Target, a YbaB/EbfC family nucleoid-associated protein from Nocardia: MHDRPISARNERILNAIAQVRGTAETTGGAVVVETDVYGTITDLRLTPAAMAVEGSRLASAISQCHQTAKGRAEAEANRIYAEMMGVSAPSEQVVESAQWEQRGSGGTIYAV

Starting binder, a 122-residue nanobody (VHH): QVQLVESGGGLVQAGGSLRLSCAASGRTEDIYSVGWFRQAPGKERDIVAAIFFLTGKTYYADSVKGRFTISRDNAKNTVYLQMNSLKPEDTAVYYCNALLLDLGRNTVGESWGQGTQVTVSS

Structure prediction before any mutation:
Amino acid sequence: MHDRPISARNERILNAIAQVRGTAETTGGAVVVETDVYGTITDLRLTPAAMAVEGSRLASAISQCHQTAKGRAEAEANRIYAEMMGVSAPSEQVVESAQWEQRGSGGTIYAV
Amino acid sequence: QVQLVESGGGLVQAGGSLRLSCAASGRTEDIYSVGWFRQAPGKERDIVAAIFFLTGKTYYADSVKGRFTISRDNAKNTVYLQMNSLKPEDTAVYYCNALLLDLGRNTVGESWGQGTQVTVSS
């Protein structure tokens, strides 16, 4: 059983998850962050307007965009898995009931 | 390489409970998710529940919702399936499966345990 080939279904699921990207940006697009499902930054863009912002404010904006982008990538990956496997979440996730990033989905691209 | 070993199966009366364990070893950092599957004689292997290692989020087949709970001990590389209110139709061999994802190497894989028998008598 050890090291046998991956099933076609599970390979399709994992390949789809491997392609998922989450993105987030500040209002006006001064900071844009893109991640994969593990939260590794795959693209980071800063405009001249972003470069004029005080450093600690810029760092905070990048960090918030990063968390939002990661959360979006994770959610899409979970949606792909659930759809392809035919499973669904309980009414409320026991572990995730109060996550701040799980509740933020406004027009402003940062974690709430 | 990831190795999985199931334990905790057995014979139990309807209405009873069992807790299955799936102990993972090897390159466990590659584990993206662990799922429990079951296979009754003459039937296909069906998913029961899954847990995602990054988020801790859980998912269930409709037939077990409210009765079964999948969980993970973060200090151990062990995933559990708590099975309550067991019914004879839950009788099956239960397998754990790990989906493996290494984005740095652009590789995907899976690992299966050997299975553990659960028998629910009337």

The site comprised an N-terminal helical stretch of the target (I6 to A18), a loop bearing Y38, and a later helical stretch around Y81 with the loop that follows it. The nanobody's CDR3 met the N-terminal helix, its CDR2 and nearby framework covered the Y81 region, and all three CDRs reached Y38. Residues are numbered sequentially along each chain, not by an antibody scheme. All structures, and all gains, losses and neutral effects, were computational estimates rather than measurements.

Each mutant was compared with its parent, the best design at that point.

## Mutant 1: D102->S

D102->S in CDR3 seemed to leave predicted affinity intact. Neither aspartate nor serine made lasting contact with the target, which probably explains why the charge was dispensable. The substitution was not retained.

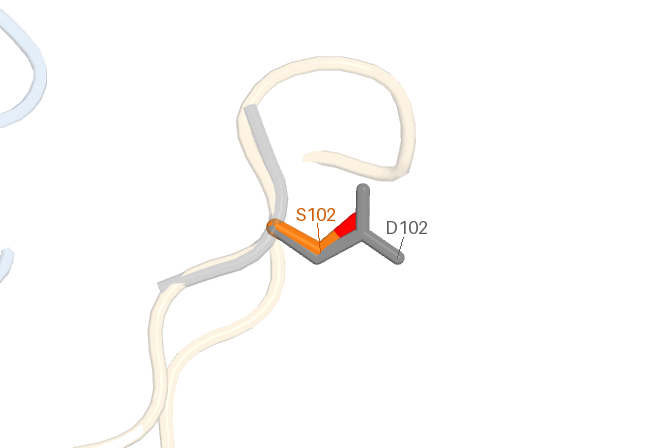
D102->S, with the old side chain in gray and the new in orange; target residues, otherwise blue, are too distant to appear. In every panel, a dashed line is a polar contact in that particular model; some don't hold up in repeat predictions, and the text doesn't count them.

## Mutant 2: E110->A

E110->A, within the binding region of CDR3, strongly disfavored predicted binding and was discarded. The glutamate had rested against target I6 and hydrogen-bonded to N10 and the backbone of S7. An alanine side chain can accept no hydrogen bonds, and the mutant could not be placed reliably on the target, suggesting that this polar attachment helped anchor the complex.

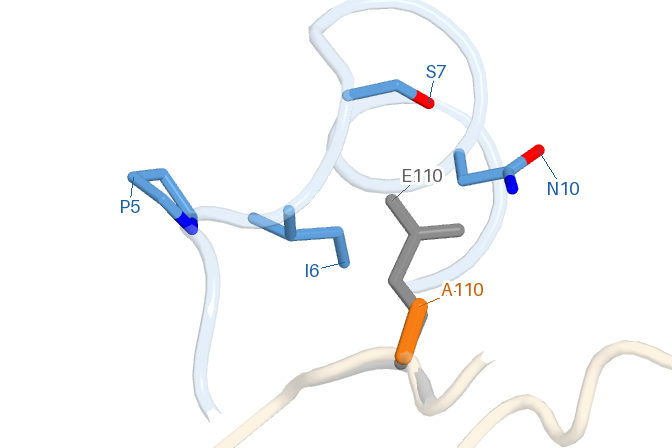
E110->A superimposed on the parent's pose, beside target I6, S7 and N10.

## Mutant 3: T55->S

Under T55->S in CDR2, computed affinity did not move appreciably, and the parent was kept. Serine, which lacks threonine's methyl group, gave up packing against target E74 and only grazed E74 and N78. Elsewhere, binder K65 gained contact with target P90. The methyl group appeared to contribute little.

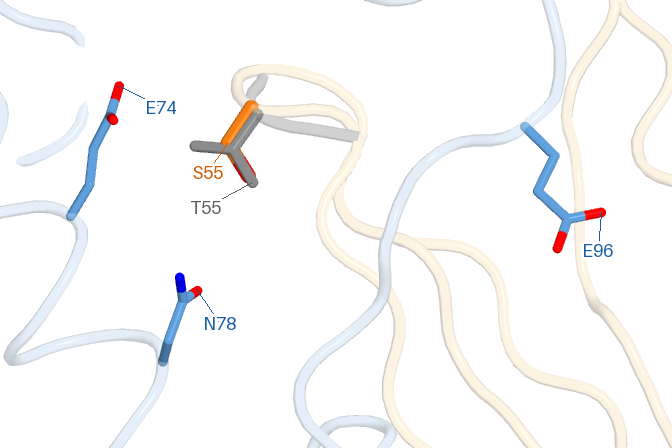
T55->S with target E74, N78 and E96.

## Mutant 4: A50->F/L54->F/K57->T

Introducing A50->F/L54->F/K57->T into CDR2 produced a steep decline in predicted binding. F50 extended beyond alanine's partner, target Y81, to A82 and V87. F54 lost the leucine's contact with target Y38, and T57 hydrogen-bonded to target N78, whereas lysine had touched Q93. The binder shifted, separating its I47 from target Y81 and its L99 from target L14. Added bulk may have displaced it, although this mutant alone could not identify the substitution responsible. None was kept.

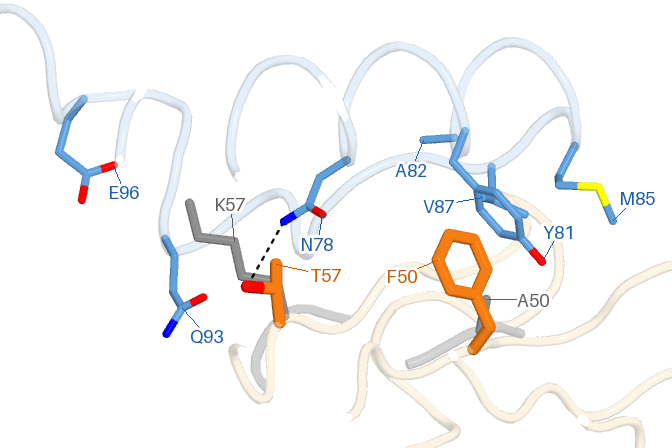
A50->F and K57->T with target residues including N78, Y81, A82, V87 and Q93.

## Mutant 5: T55->S/Y59->M/L99->R

The T55->S/Y59->M/L99->R variant was predicted to bind far less tightly than the parent and was set aside. In CDR2, Y59 had lain across target N78, A82 and V87 to A89, while L99 in CDR3 had sat among target N10, L14 and Y81. No dependable pose emerged. Since T55->S was tolerated alone, the likelier causes were loss of the broad aromatic ring, placement of a charge in a largely hydrophobic patch, or both.

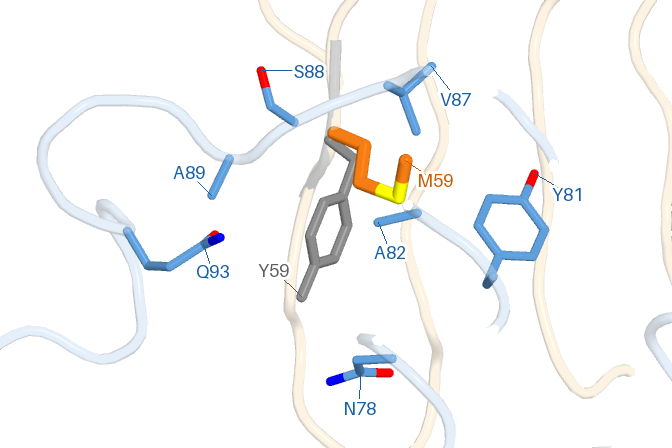
Y59->M overlaid on the parent's pose, near target N78, Y81, A82 and V87 to A89.

## Mutant 6: L103->I

L103->I in CDR3 appeared to preserve modelled affinity. Isoleucine met target A18, D36 and Y38 just as leucine had, so this patch seemed indifferent to where the aliphatic side chain branched. Leucine was retained.

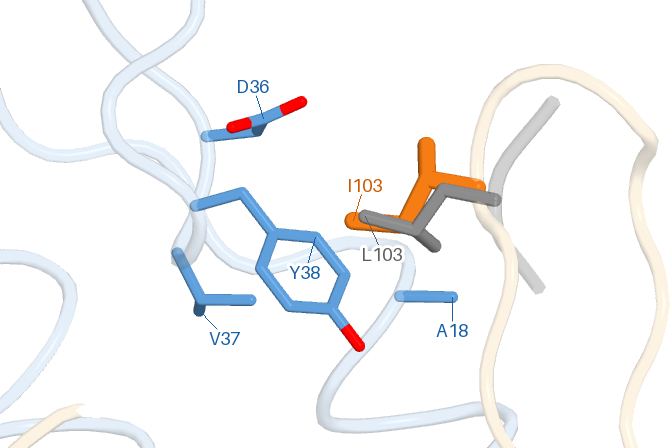
L103->I with target A18, D36, V37 and Y38.

## Mutant 7: A50->F

On its own, A50->F in CDR2 heavily disfavored predicted binding and was rejected. The ring again reached past target Y81 to A82 and V87, and the binder again moved. Its T55 gained a hydrogen bond to target N78, but its I47 left target Y81 and its E110 lost target I6 and S7. The space against Y81 apparently suited a small side chain, with a larger one disturbing even distant contacts. This substitution could therefore have sufficed for the decline of mutant 4.

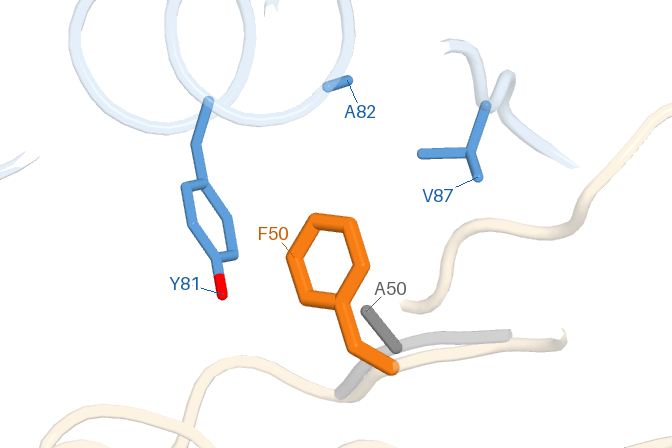
A50->F with target Y81, A82 and V87.

## Mutant 8: E110->D

Under E110->D in CDR3, predicted affinity moved upward. Aspartate, shorter by a methylene group, kept the carboxylate and hydrogen-bonded to target S7 and N10. It no longer touched target I6, which instead met framework F37 and R45. Binder R45 also gained contact with target D3 and was no longer close to the like-charged target R4. The shorter anchor may have let the target's N-terminus settle more comfortably against the framework. This mutant became the parent.

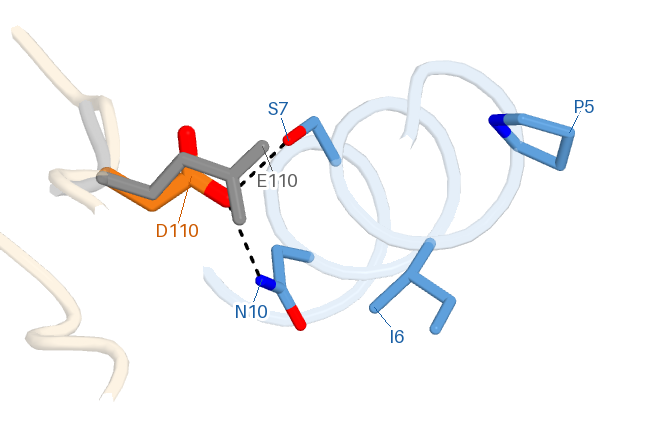
E110->D with target P5, I6, S7 and N10.

## Mutant 9: Y32->V/A50->I/L99->M

Introducing Y32->V/A50->I/L99->M, one substitution in each CDR, brought a large fall in computed binding, and the parent stood. Binder Y32 had covered target I17 and Y38, A50 had faced target Y81, and L99 had met the N-terminal helix. Without a trustworthy pose, the effects could not be traced. Crowding by I50 would agree with the result for phenylalanine, but the lost aromatic ring or the more flexible methionine could also have contributed.

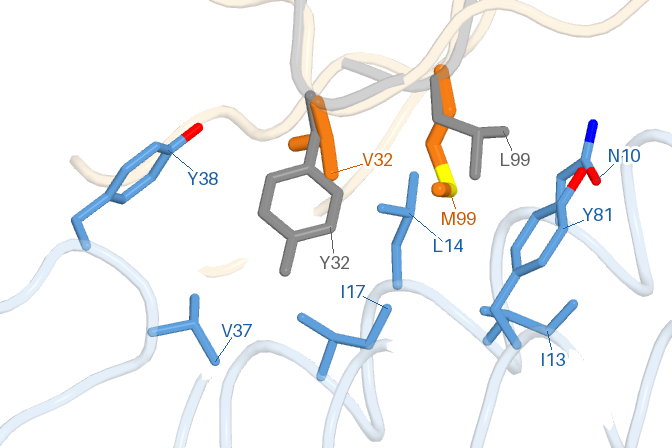
L99->M and Y32->V placed on the parent's pose, near target N10, L14, I17, Y38 and Y81.

## Mutant 10: F52->I/L54->R/K57->R

The CDR2 variant F52->I/L54->R/K57->R was predicted to bind more tightly than the parent. I52 kept the phenylalanine's contact with target Y81 but released N78, which R57 now packed against where lysine had only brushed it. R54, like leucine, lay against target Y38.

In CDR1, Y32 gained contacts with target L14 and Y81, and S33 hydrogen-bonded to Y81, although binder I47, T55 and Y59 each lost some packing. A better fit around Y81 was a plausible explanation, but no single substitution could be credited. All three were carried forward.

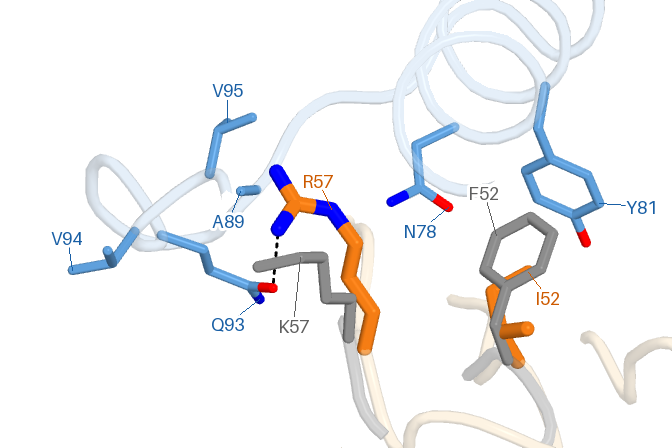
K57->R and F52->I with target residues including N78, Y81 and Q93.

## Mutant 11: T55->Y/R57->K/D110->F

T55->Y/R57->K/D110->F seemed to diminish predicted affinity severely and was not adopted. In CDR2, Y55 pressed more closely on target E74 and K57 kept the contact with target N78. In CDR3, F110 still touched target S7 but could not hydrogen-bond to S7 or N10, and the binder changed position. Loss of the polar anchor was a likely contributor, as with alanine, though it was not isolated here.

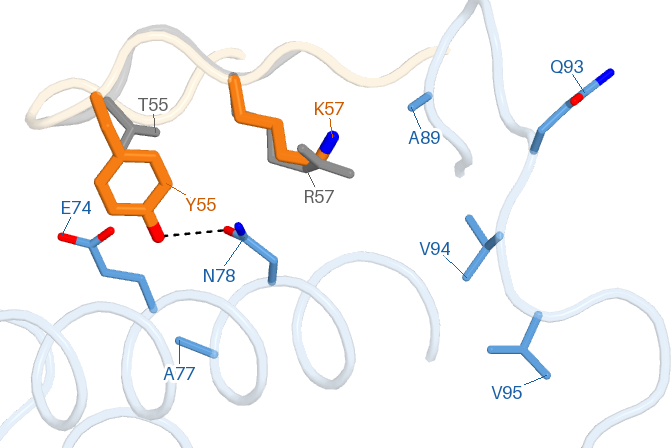
R57->K and T55->Y with target residues including E74, A77 and N78.

## Mutant 12: N97->V

N97->V, at the base of CDR3, had a neutral influence on predicted binding and was not kept. Valine forfeited the asparagine's hydrogen bond to target N10 and scarcely reached that residue. Hydrogen bonds to N10 thus appeared unequal in value, this one being dispensable while binder D110 remained.

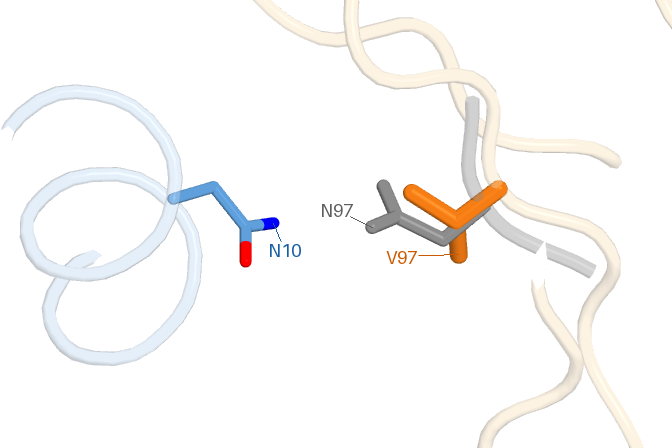
N97->V with target N10.

## Mutant 13: F53->W/T58->P/N106->S

Under F53->W/T58->P/N106->S, computed affinity stayed about level, leaving the parent in place. Positions 53 in CDR2 and 106 in CDR3 had no persistent target partner before or after. In CDR2, P58 rested on target P90, which threonine had only skimmed, while binder K65 lost packing against target S88. These small changes may have offset each other.

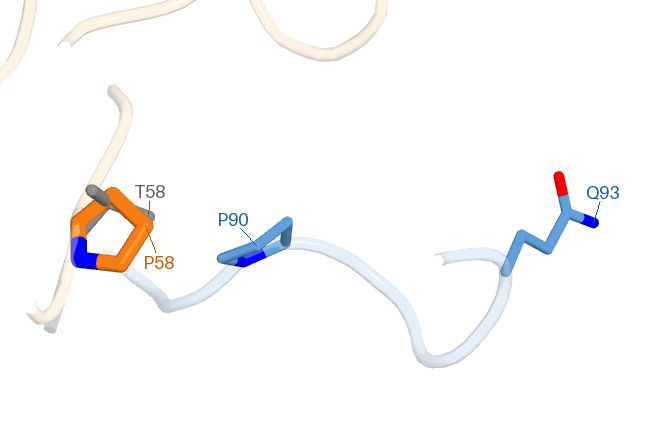
T58->P with target P90 and Q93.

## Mutant 14: Y59->D/L101->H/D110->E

Introducing Y59->D/L101->H/D110->E gave a sharp decline in predicted binding, and the mutant was dropped. D59 held the target loop at V87 to A89 but lost the tyrosine's hydrogen bond to N78 and its packing against Y81 and A82. In CDR3, H101 still engaged target Y38 and E110 resumed its earlier contacts. The pose shifted, and binder F37 and R45 left target I6. A short, charged side chain probably suited the surface beneath Y59 poorly, although the other substitutions could not be excluded as causes.

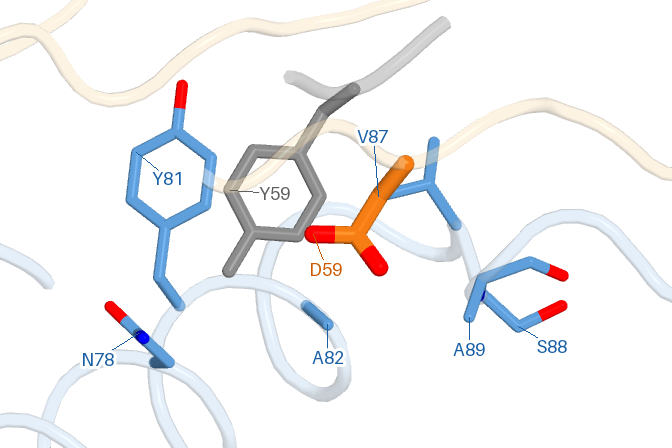
Y59->D with target N78, Y81, A82 and V87 to A89.

## Mutant 15: R57->S

The CDR2 variant R57->S was expected to bind about as tightly as the parent. Serine replaced the arginine's packing against target N78 with a hydrogen bond, while binder Y59 lost its own bond to that residue. Binder R54 gained hydrogen bonds to the backbone of target V37 and Y38. Neither length nor positive charge seemed essential at position 57, and the parent was unchanged.

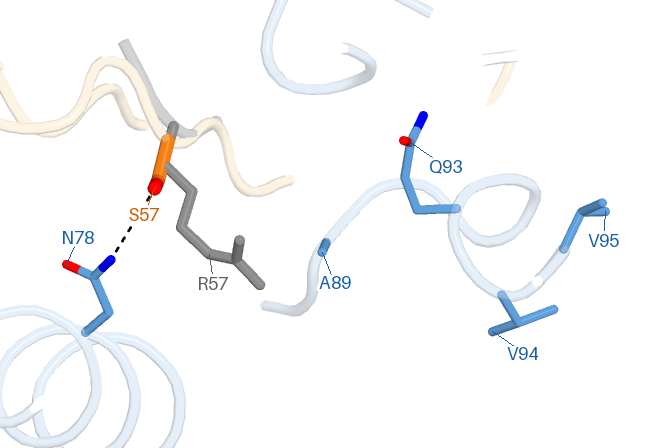
R57->S with target residues including N78, A89 and Q93.

## Mutant 16: T58->P/N106->S/D110->E

T58->P/N106->S/D110->E seemed to leave modelled affinity intact and was not carried forward. P58 again met target P90, and S106 stayed clear of the target. E110 reclaimed target I6 from binder F37 and R45, and R45 returned to the vicinity of target R4. Given the earlier advantage of aspartate, a decline might have been anticipated, and the contacts did not clearly explain its absence.

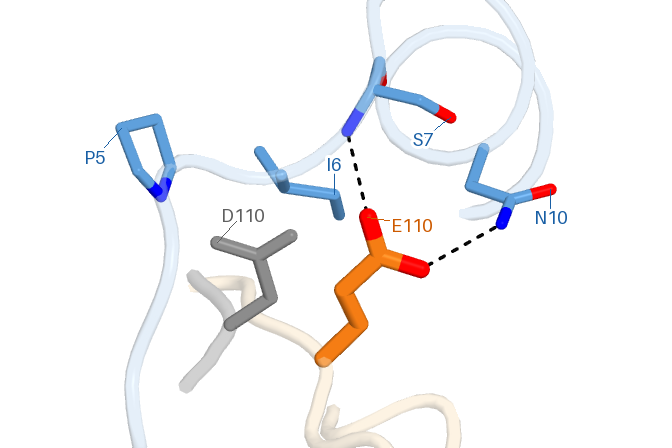
D110->E with target P5, I6, S7 and N10.

## Mutant 17: R54->N/R57->K/D110->E

R54->N/R57->K/D110->E, spanning CDR2 and CDR3, had little influence on predicted binding, so the parent was retained. N54 preserved the contact with target Y38 and added a hydrogen bond to the V37 backbone. K57 stayed against target N78, and E110 still bonded to target N10 and the S7 backbone. Each replacement kept its predecessor's main partners, which may explain the tolerance, even though binder Y32 and S33 lost interactions with target Y81.

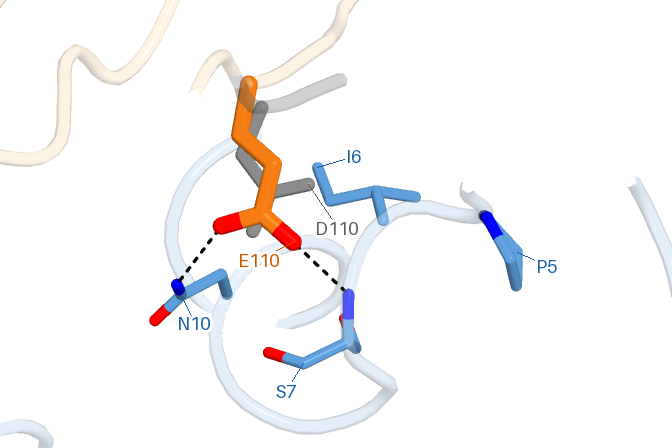
D110->E beside target P5, I6, S7 and N10.

## The resulting design

The best design was mutant 10, which carried F52->I/L54->R/K57->R/E110->D relative to the start. It was predicted to bind far better than the starting nanobody, and its interface was modelled with confidence.

Final sequence: QVQLVESGGGLVQAGGSLRLSCAASGRTEDIYSVGWFRQAPGKERDIVAAIIFRTGRTYYADSVKGRFTISRDNAKNTVYLQMNSLKPEDTAVYYCNALLLDLGRNTVGDSWGQGTQVTVSS

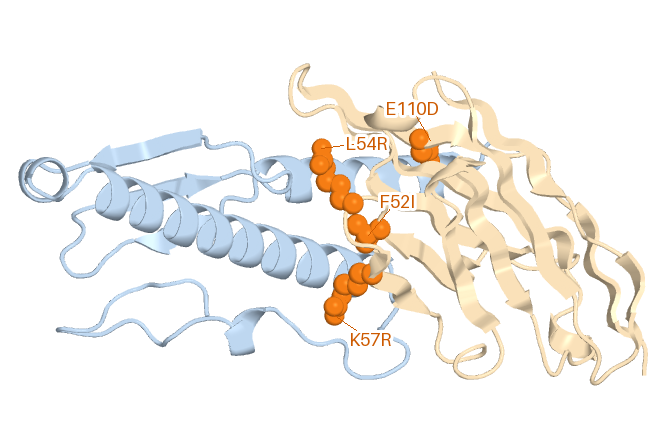
The final complex, with the target in pale blue, the binder in pale orange and the side chains that differ from the start as orange spheres.

## What the predictions favored

At the target's N-terminal helix, the predictions favored a carboxylate at binder position 110, hydrogen-bonded to target S7 and N10. Aspartate was better in the direct comparison, although glutamate was tolerated in some combinations.

Around target Y81, they favored a small residue at binder position 50, accompanied by I52, R54 and R57, whose benefit was shown only as a set. The best design also kept aromatic Y32 and Y59 and aliphatic L99 against a largely hydrophobic target surface that included L14, I17, Y81, M85 and V87. Every mutant altering those three fared much worse, though always with other substitutions present. Binder Y60 and K65 hydrogen-bonded to the target loop at S88 but were never varied.

Binder positions 54, 57 and 97 allowed some variation, position 103 accepted leucine or isoleucine, and changes at the noncontacting positions 53, 102 and 106 offered no evident gain. For predicted affinity, the clearest things to avoid were bulk at position 50 and a nonpolar side chain at 110, followed, less certainly, by loss of the ring at 59 or a charge at 99.